Side-chain substitutions in a minibinder for a DUF1266 protein

The target was a DUF1266 domain-containing protein from Paenibacillaceae: MGWFSRKPSFYEINKLPENEEKLMCFGSVLVSTNHVYSQTSILNFEEKYIETYRDGLAEMWEIVDAATAKETIEWLLNEGHRTKYNDIILEIIKSNGRPEGIEQEIVDSFNEGCKTLFSVSKGKVKFTSPEDIVNFKTMEAWDYERVGFLARTCCFLNYITREEAMSYLQTVAKLSSKAYPDWEAYMVGFLLGRSVSFSSDIYGLALSAEELIKGKKYVLNKYPLNTF

The starting design was an 85-residue helical minibinder: NPLYDRLQKIKYAIEYVKHELQFLETELEDAIKEAEKIYKETGSEVAKEAAETLQDIKDEVEAVEEALWYALKRLEKILKKLKAQ

Structure prediction before any mutation:
Amino acid sequence: MGWFSRKPSFYEINKLPENEEKLMCFGSVLVSTNHVYSQTSILNFEEKYIETYRDGLAEMWEIVDAATAKETIEWLLNEGHRTKYNDIILEIIKSNGRPEGIEQEIVDSFNEGCKTLFSVSKGKVKFTSPEDIVNFKTMEAWDYERVGFLARTCCFLNYITREEAMSYLQTVAKLSSKAYPDWEAYMVGFLLGRSVSFSSDIYGLALSAEELIKGKKYVLNKYPLNTF
Amino acid sequence: NPLYDRLQKIKYAIEYVKHELQFLETELEDAIKEAEKIYKETGSEVAKEAAETLQDIKDEVEAVEEALWYALKRLEKILKKLKAQ
């Protein structure tokens, strides 16, 4: 007379309605580096991650409260790294990797990012082609993906409300769909934007981006960017 | 720097394994739900046992994934030091 009853997973308990799940596309790649891919479709995190995220946001972002959280998110929305670095990327591409007046460290980091994106994985990252670099327009996704990540993690830490988090996500959804035709272009912008402005170490992120775009059950596949 | 390059290749290999474990966790979640559905619909005791076994496996996979995450953090620290030389 025993019968089986498994309690629902954290993902099942926290499953969002479609109008909110759609917004979880933004920040999903950054979230996926630390969690199962199911985490990418929900807003909340397990309580065991509180100290990890509190410490990480303080160390990497200098975010320690509501004021610093909102200041940082709004800086990404209004300025970000794109205002300084986007013309730098375009110049490196136009000069075929040999720009004048750009620090060699920046050029090398960008070029290493491109190499990782196209060849280092020997076909594991298949959502891009050399034409995607030539046709590159904007790194805006580097700033927008980080807004998505911070909106979720700052909400988790109670630095911003759920309403504020969803409002930030709605804003980056509009900005992203305006800037990019599809998720593939968004991810090229994200990865190369990271490479020029922060770090050429993008291999793990590229793997996550590919999986999230290609897997039918994942938010990036479920919600094409042009539907925002 | 040959050491830096070698450690970077190791880092990429660990990232790939961690990515595969994350995928596996998602597949295990789906398999558990399917087994639970079969048990509820048919009373199959094998389906119940499968769900319980898959949950145990998923817990073990999650622990390995977490260990790899910490290993990556330590490796990143060493790579940073090598680049600073």

The binder's first helix ran from target Asp201 and Tyr203, past the loop carrying Val36 and Tyr37, to Phe4 and Arg6. Its second helix set Trp69 against target Asn34 and Thr52. All structures and binding effects here are computed estimates that experiments would need to confirm. Each candidate was made from, and compared with, the best design so far, called the reference.

The first candidate carried E65Q, at a second-helix glutamate that grazed target His35 and Val36. It was predicted to bind no differently. Gln65 rested against Val36, but removing the charge apparently offered little.

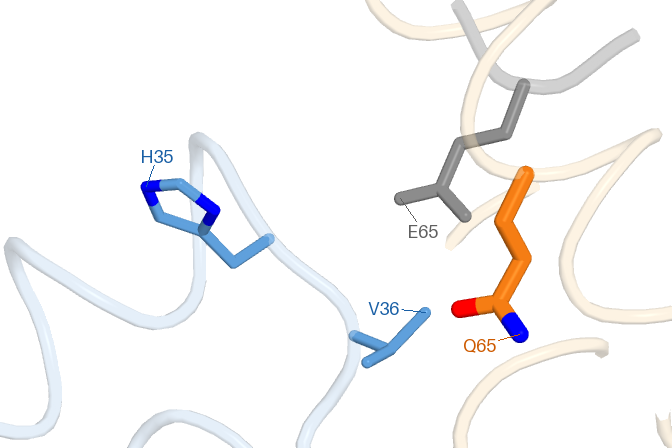
E65Q beside target His35 and Val36, with the old side chain gray, the new one orange and target residues blue. Here and below, any dashes link polar atoms that lie close in one sampled model; some don't hold up in repeat predictions, and the text doesn't count them.

Q22S shortened a first-helix glutamine that hydrogen-bonded to the backbone of target Ser32 and His35 and leaned on Tyr37. Per the model, recognition probably stayed intact. Ser22 kept only the Tyr37 contact, suggesting that those bonds were dispensable.

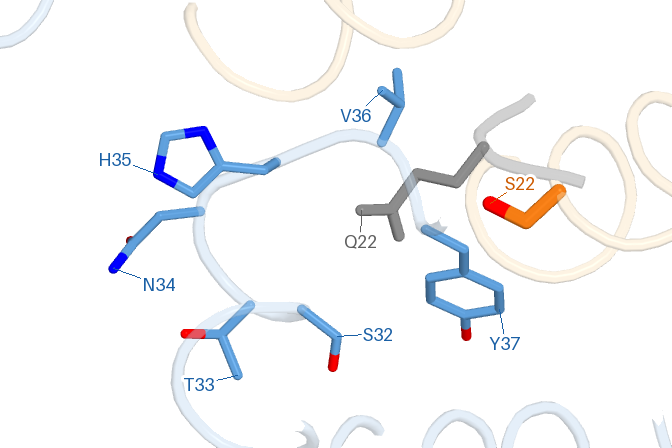
Q22S beside the target stretch from Ser32 to Tyr37.

Y12K and E36S came together, replacing a tyrosine lying against target Tyr203 and a glutamate salt-bridged to target Arg6. Predicted affinity held steady. Lys12 still met Tyr203, and Ser36 touched target Phe4. Neither the ring nor the bridge seemed essential.

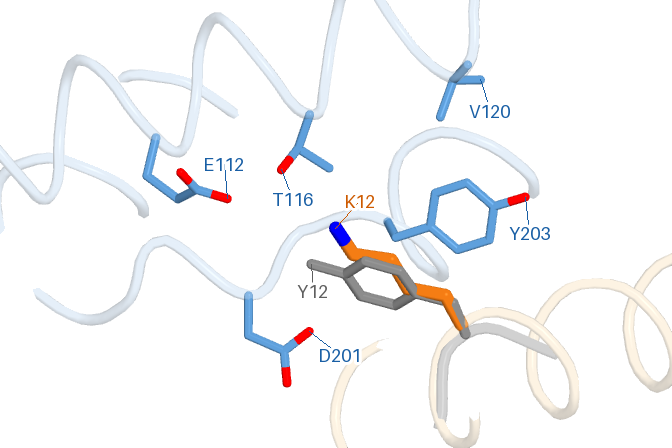
Y12K with nearby target residues, including Asp201 and Tyr203.

H19R was paired with E25L. Binder His19 had hydrogen-bonded to target Tyr37 and nestled against Leu207 and Glu211, while binder Glu25 touched target Val36. This candidate was expected to bind worse. It could not be placed reliably on the target, so contacts could not explain the loss or assign it to either substitution.

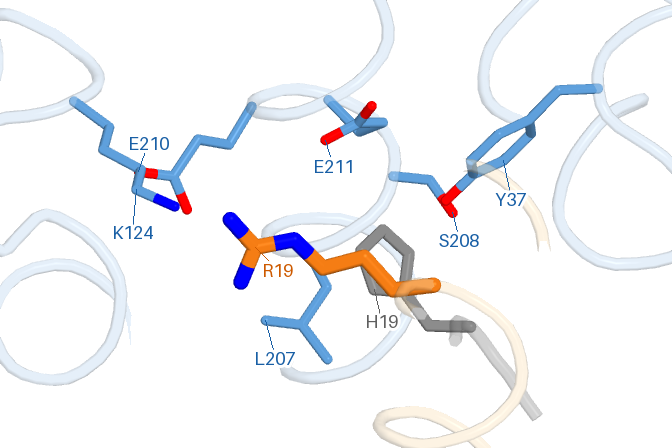
H19R among target residues including Tyr37, Leu207 and Glu211.

F23H and E52D changed a phenylalanine that brushed target Tyr37 and Glu211 and a second-helix glutamate without a stable partner. Modelled recognition was about the same. His23 only skimmed Glu211, and Asp52 stayed free. Hydrogen bonds shifted elsewhere, perhaps cancelling out: binder Thr26, for example, gained one to target Glu211, while binder His19 lost its bond to Tyr37.

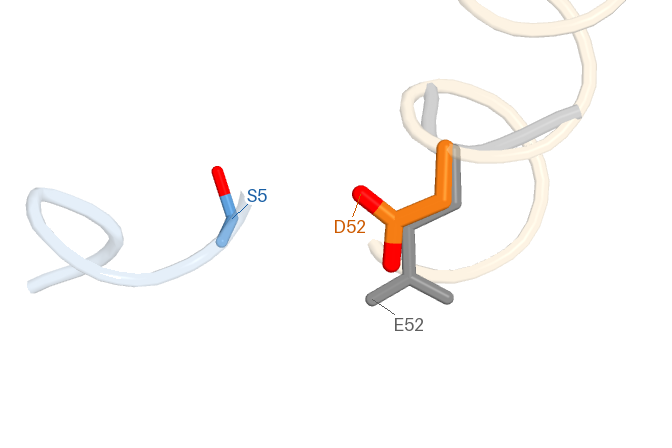
E52D near target Ser5, with the old binder overlaid on the new pose.

E36D shortened the glutamate that lay along target Arg6 and paired with its charge. Computed affinity was essentially unchanged. Asp36 kept the salt bridge without the packing, so the extra length appeared unnecessary.

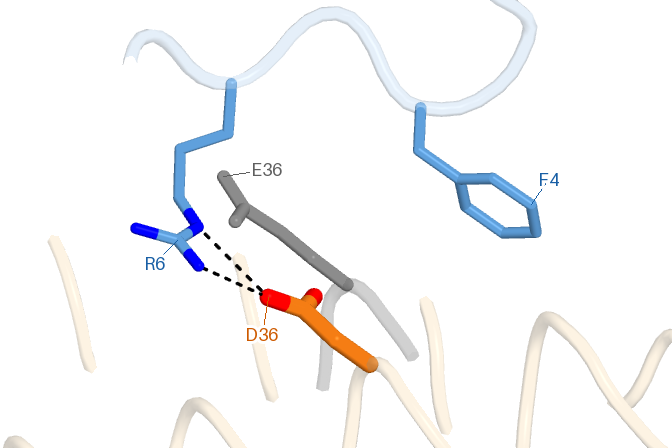
E36D beside target Phe4 and Arg6.

Q22N trimmed the glutamine bonded to the backbone of target Ser32 and His35. The binder was predicted to bind about as well as before. Asn22 bonded to the backbone of target Tyr37 instead. As with serine, the loop seemed to accommodate a smaller polar neighbor.

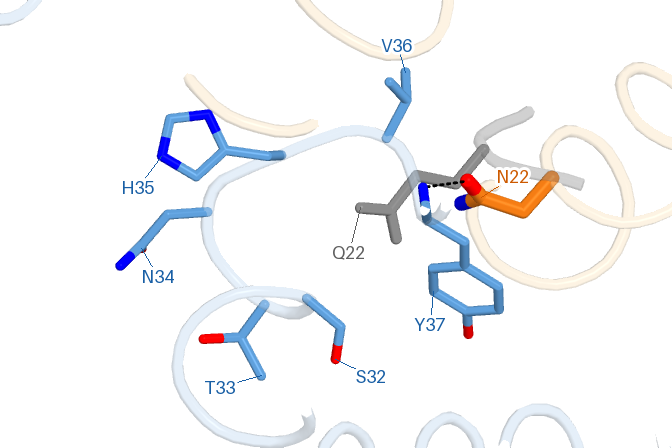
Q22N alongside target residues Ser32 through Tyr37.

I32F put a ring where isoleucine had pressed against target Arg6. In the model, this probably left recognition intact. Phe32 kept that contact, while binder Glu36 lost its bridge to Arg6, again at no evident cost.

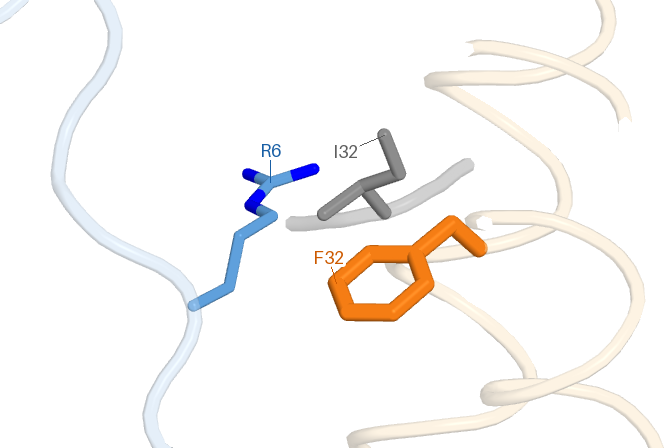
I32F next to target Arg6.

Q8V replaced a glutamine early in the first helix that just reached target Asp201. Expected affinity stayed level. Val8 made no lasting contact, consistent with a position at the interface's margin.

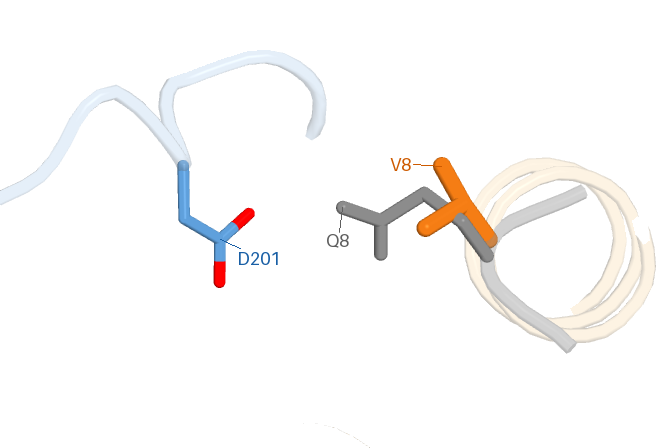
Q8V near target Asp201.

K11L and E36M swapped salt-bridging residues for hydrophobic ones: Lys11 had paired with target Asp201, and Glu36 with target Arg6. Binding was predicted to worsen, and no dependable bound arrangement emerged. Because position 36 had tolerated serine and aspartate, losing Lys11 was a plausible cause, although methionine or the combination could have been responsible.

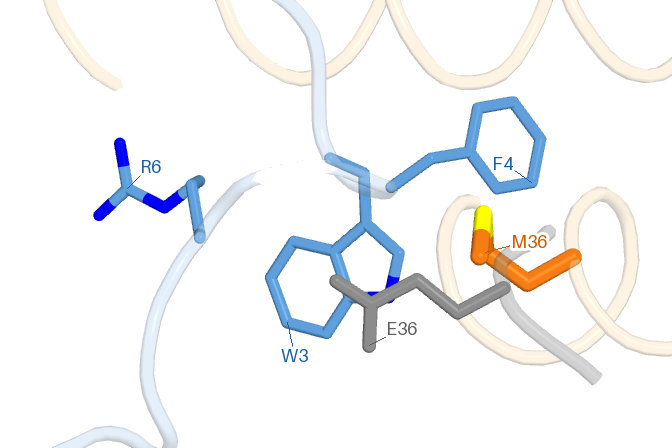
E36M beside target Trp3, Phe4 and Arg6.

K33A cut back a lysine in glancing contact with target Tyr11. The model suggested little change in recognition. Ala33 had no consistent partner, and the lysine had probably contributed little.

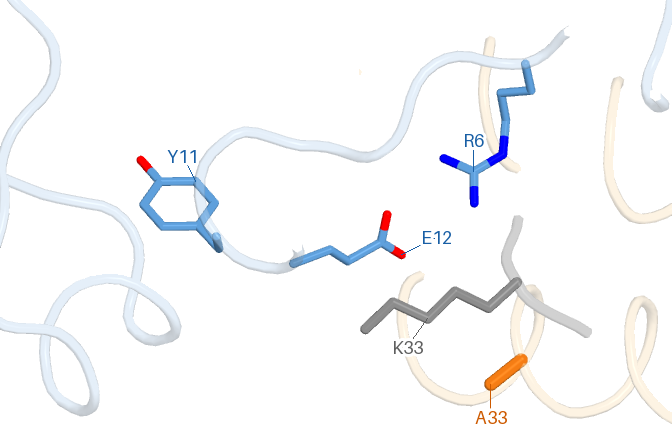
K33A near target Arg6, Tyr11 and Glu12.

F23W enlarged the ring that brushed target Tyr37 and Glu211. Affinity was predicted to hold, leaving the starting design as the reference. Trp23 met the same residues just as lightly, so added bulk seemed to buy nothing.

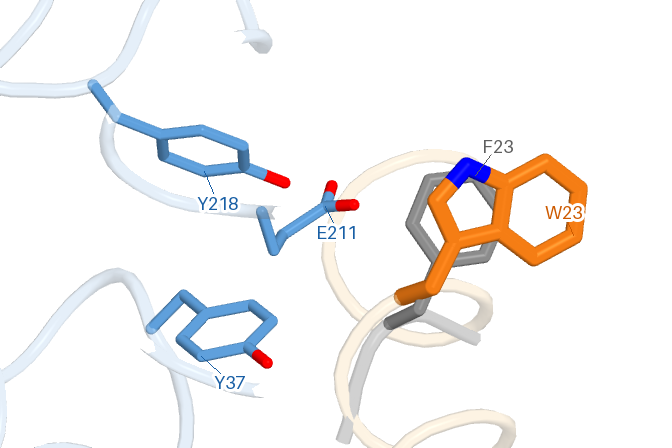
F23W among target Tyr37, Glu211 and Tyr218.

F23K exchanged that same loosely engaged ring for a flexible, positively charged side chain. This candidate was predicted to bind far better and became the reference. Lys23 settled against target Glu211. No salt bridge was seen, but attraction to the acid could explain why lysine helped where tryptophan and the mostly neutral histidine had not.

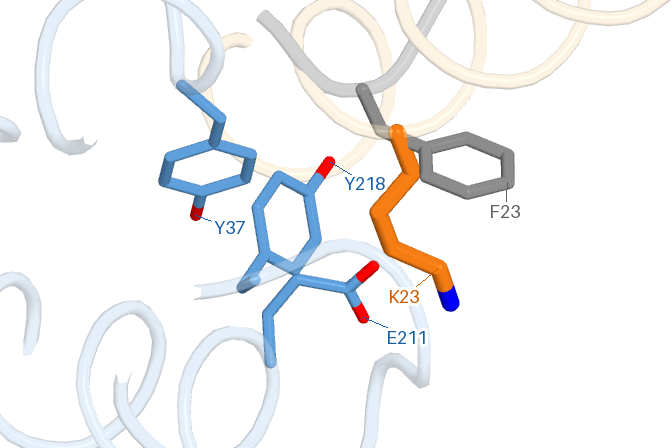
F23K among target Tyr37, Glu211 and Tyr218.

With Lys23 in place, E65I replaced the glutamate at the edge of target Val36. Per the model, it probably enhanced recognition, and it was carried forward. Ile65 still touched Val36 only lightly. Elsewhere, binder Glu15 gained a hydrogen bond to the backbone of target Gly204, and binder Glu66 one to target Tyr49. Binder Glu76 no longer sat close to target Asp201, though binder Glu29 approached another acid, target Glu12. A hydrophobic neighbor for Val36 may have seated the helices better than glutamine did, although glutamine was tried before Lys23 was present.

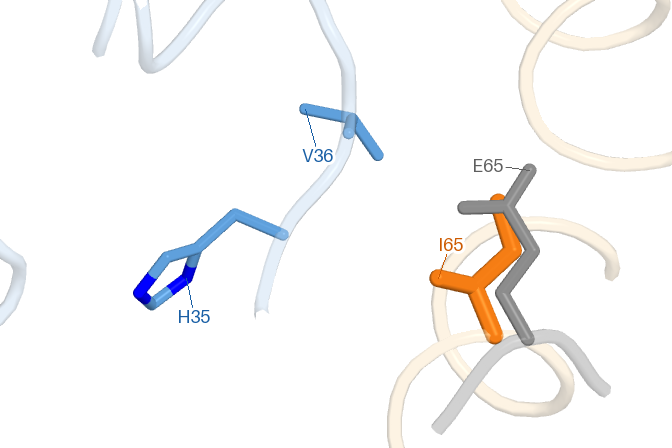
E65I beside target His35 and Val36.

K73L and K80R altered the second helix, where Lys73 grazed target Thr52 and Lys80 had no regular partner. Predicted affinity rose, and both joined the reference. Leu73 remained marginal, whereas Arg80 formed a salt bridge with target Glu59 and lay against Met60. Arginine's long reach and broad charged group may suit that patch, but neither substitution was tested alone.

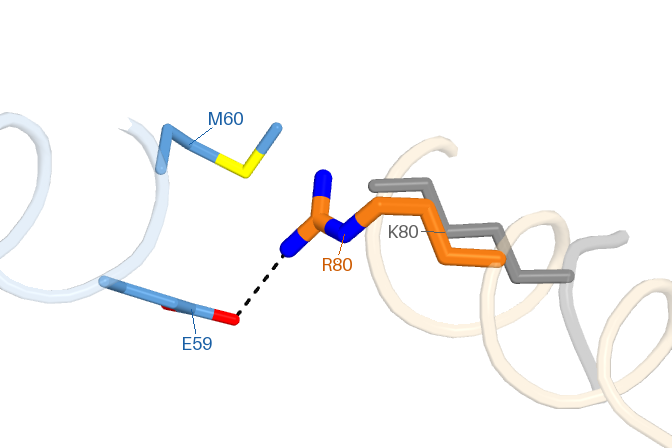
K80R beside target Glu59 and Met60.

E15N replaced a glutamate that sat near the like charge of target Asp201 and hydrogen-bonded to the backbone of Gly204. The candidate was expected to bind worse and was set aside. Asn15 still touched Gly204 but lacked the bond, which may have been worth more than relief from repulsion.

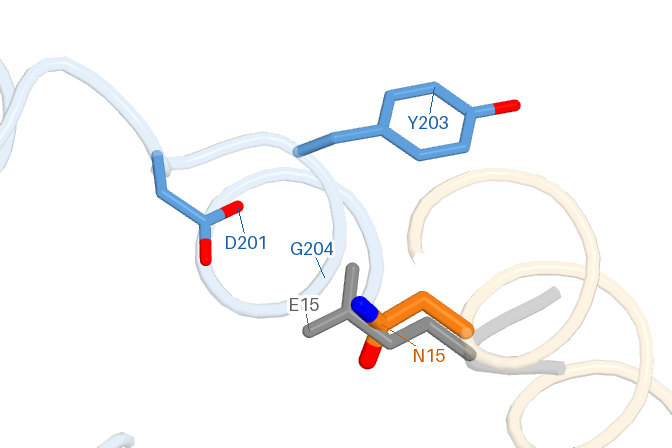
E15N near target Asp201, Tyr203 and Gly204.

D30V and K33R changed an aspartate salt-bridged to target Lys217 and a lysine now skimming target Glu12. Modelled recognition stayed about the same, so the reference stood. Val30 touched Lys217 without a bridge, while Arg33 formed one with Glu12. The gain may have offset the loss.

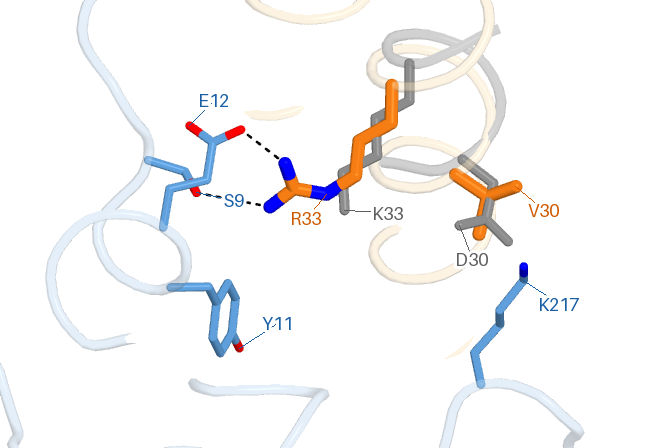
K33R and D30V with target Ser9, Tyr11, Glu12 and Lys217.

E15R reversed the charge of the glutamate near target Asp201 and bonded to Gly204. Computed affinity fell, and the substitution was dropped. Arg15 stayed against Gly204 but hydrogen-bonded to the backbone of target Thr33, forming no bridge to Asp201. As with asparagine, losing the Gly204 bond was a likely reason.

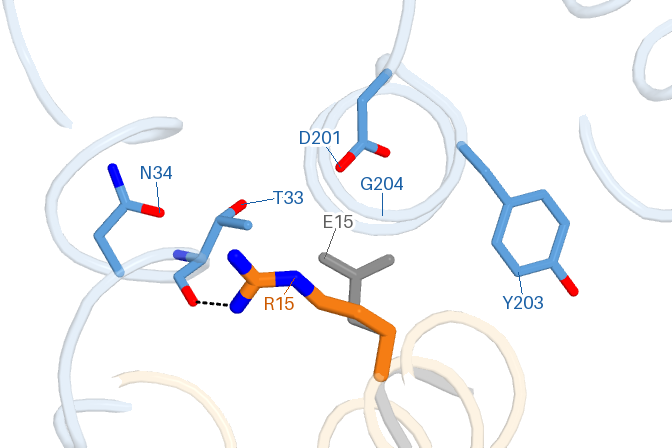
E15R among target residues including Thr33, Asp201 and Gly204.

The best design, predicted to bind far better than the start, carried F23K, E65I, K73L and K80R: NPLYDRLQKIKYAIEYVKHELQKLETELEDAIKEAEKIYKETGSEVAKEAAETLQDIKDEVEAVIEALWYALLRLEKILRKLKAQ

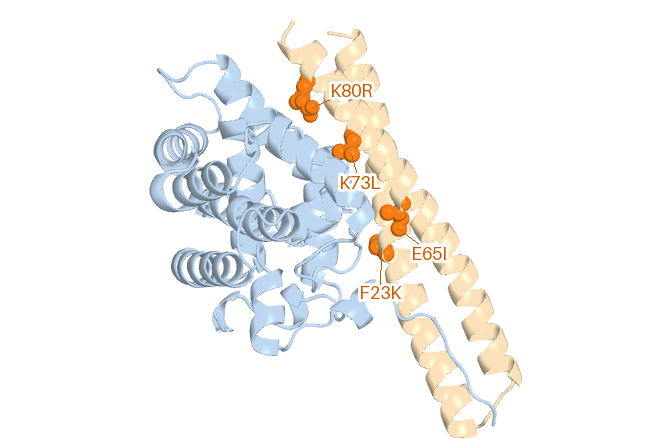
The final complex, with the target pale blue, the binder pale orange and side chains that differ from the start as orange spheres.

Against this target, the predictions most clearly favored lysine at binder position 23, beside target Glu211. They also favored glutamate at 15 to reach the backbone of target Gly204, hydrophobic isoleucine at 65 beside target Val36, and leucine at 73 together with arginine at 80, the latter facing target Glu59 and Met60.

The modelled interface also rested on binder Lys11 pairing with target Asp201, binder Tyr16 and His19 covering target Leu207, and binder Lys18 bonding to the backbone around target Thr33. On the second helix, Glu66 paired with target Lys48, and Trp69 lay between the target's Val36 loop and Tyr49 helix. These roles were inferred from the structure, without individual substitutions to test them.

Binder positions 8, 12, 22, 30, 32, 33 and 36 each tolerated some change without predicted benefit. The predictions argued against replacing Glu15 merely because another acid is nearby, and against the pairs H19R with E25L and K11L with E36M. At position 23, they favored a complementary charge over a bigger ring.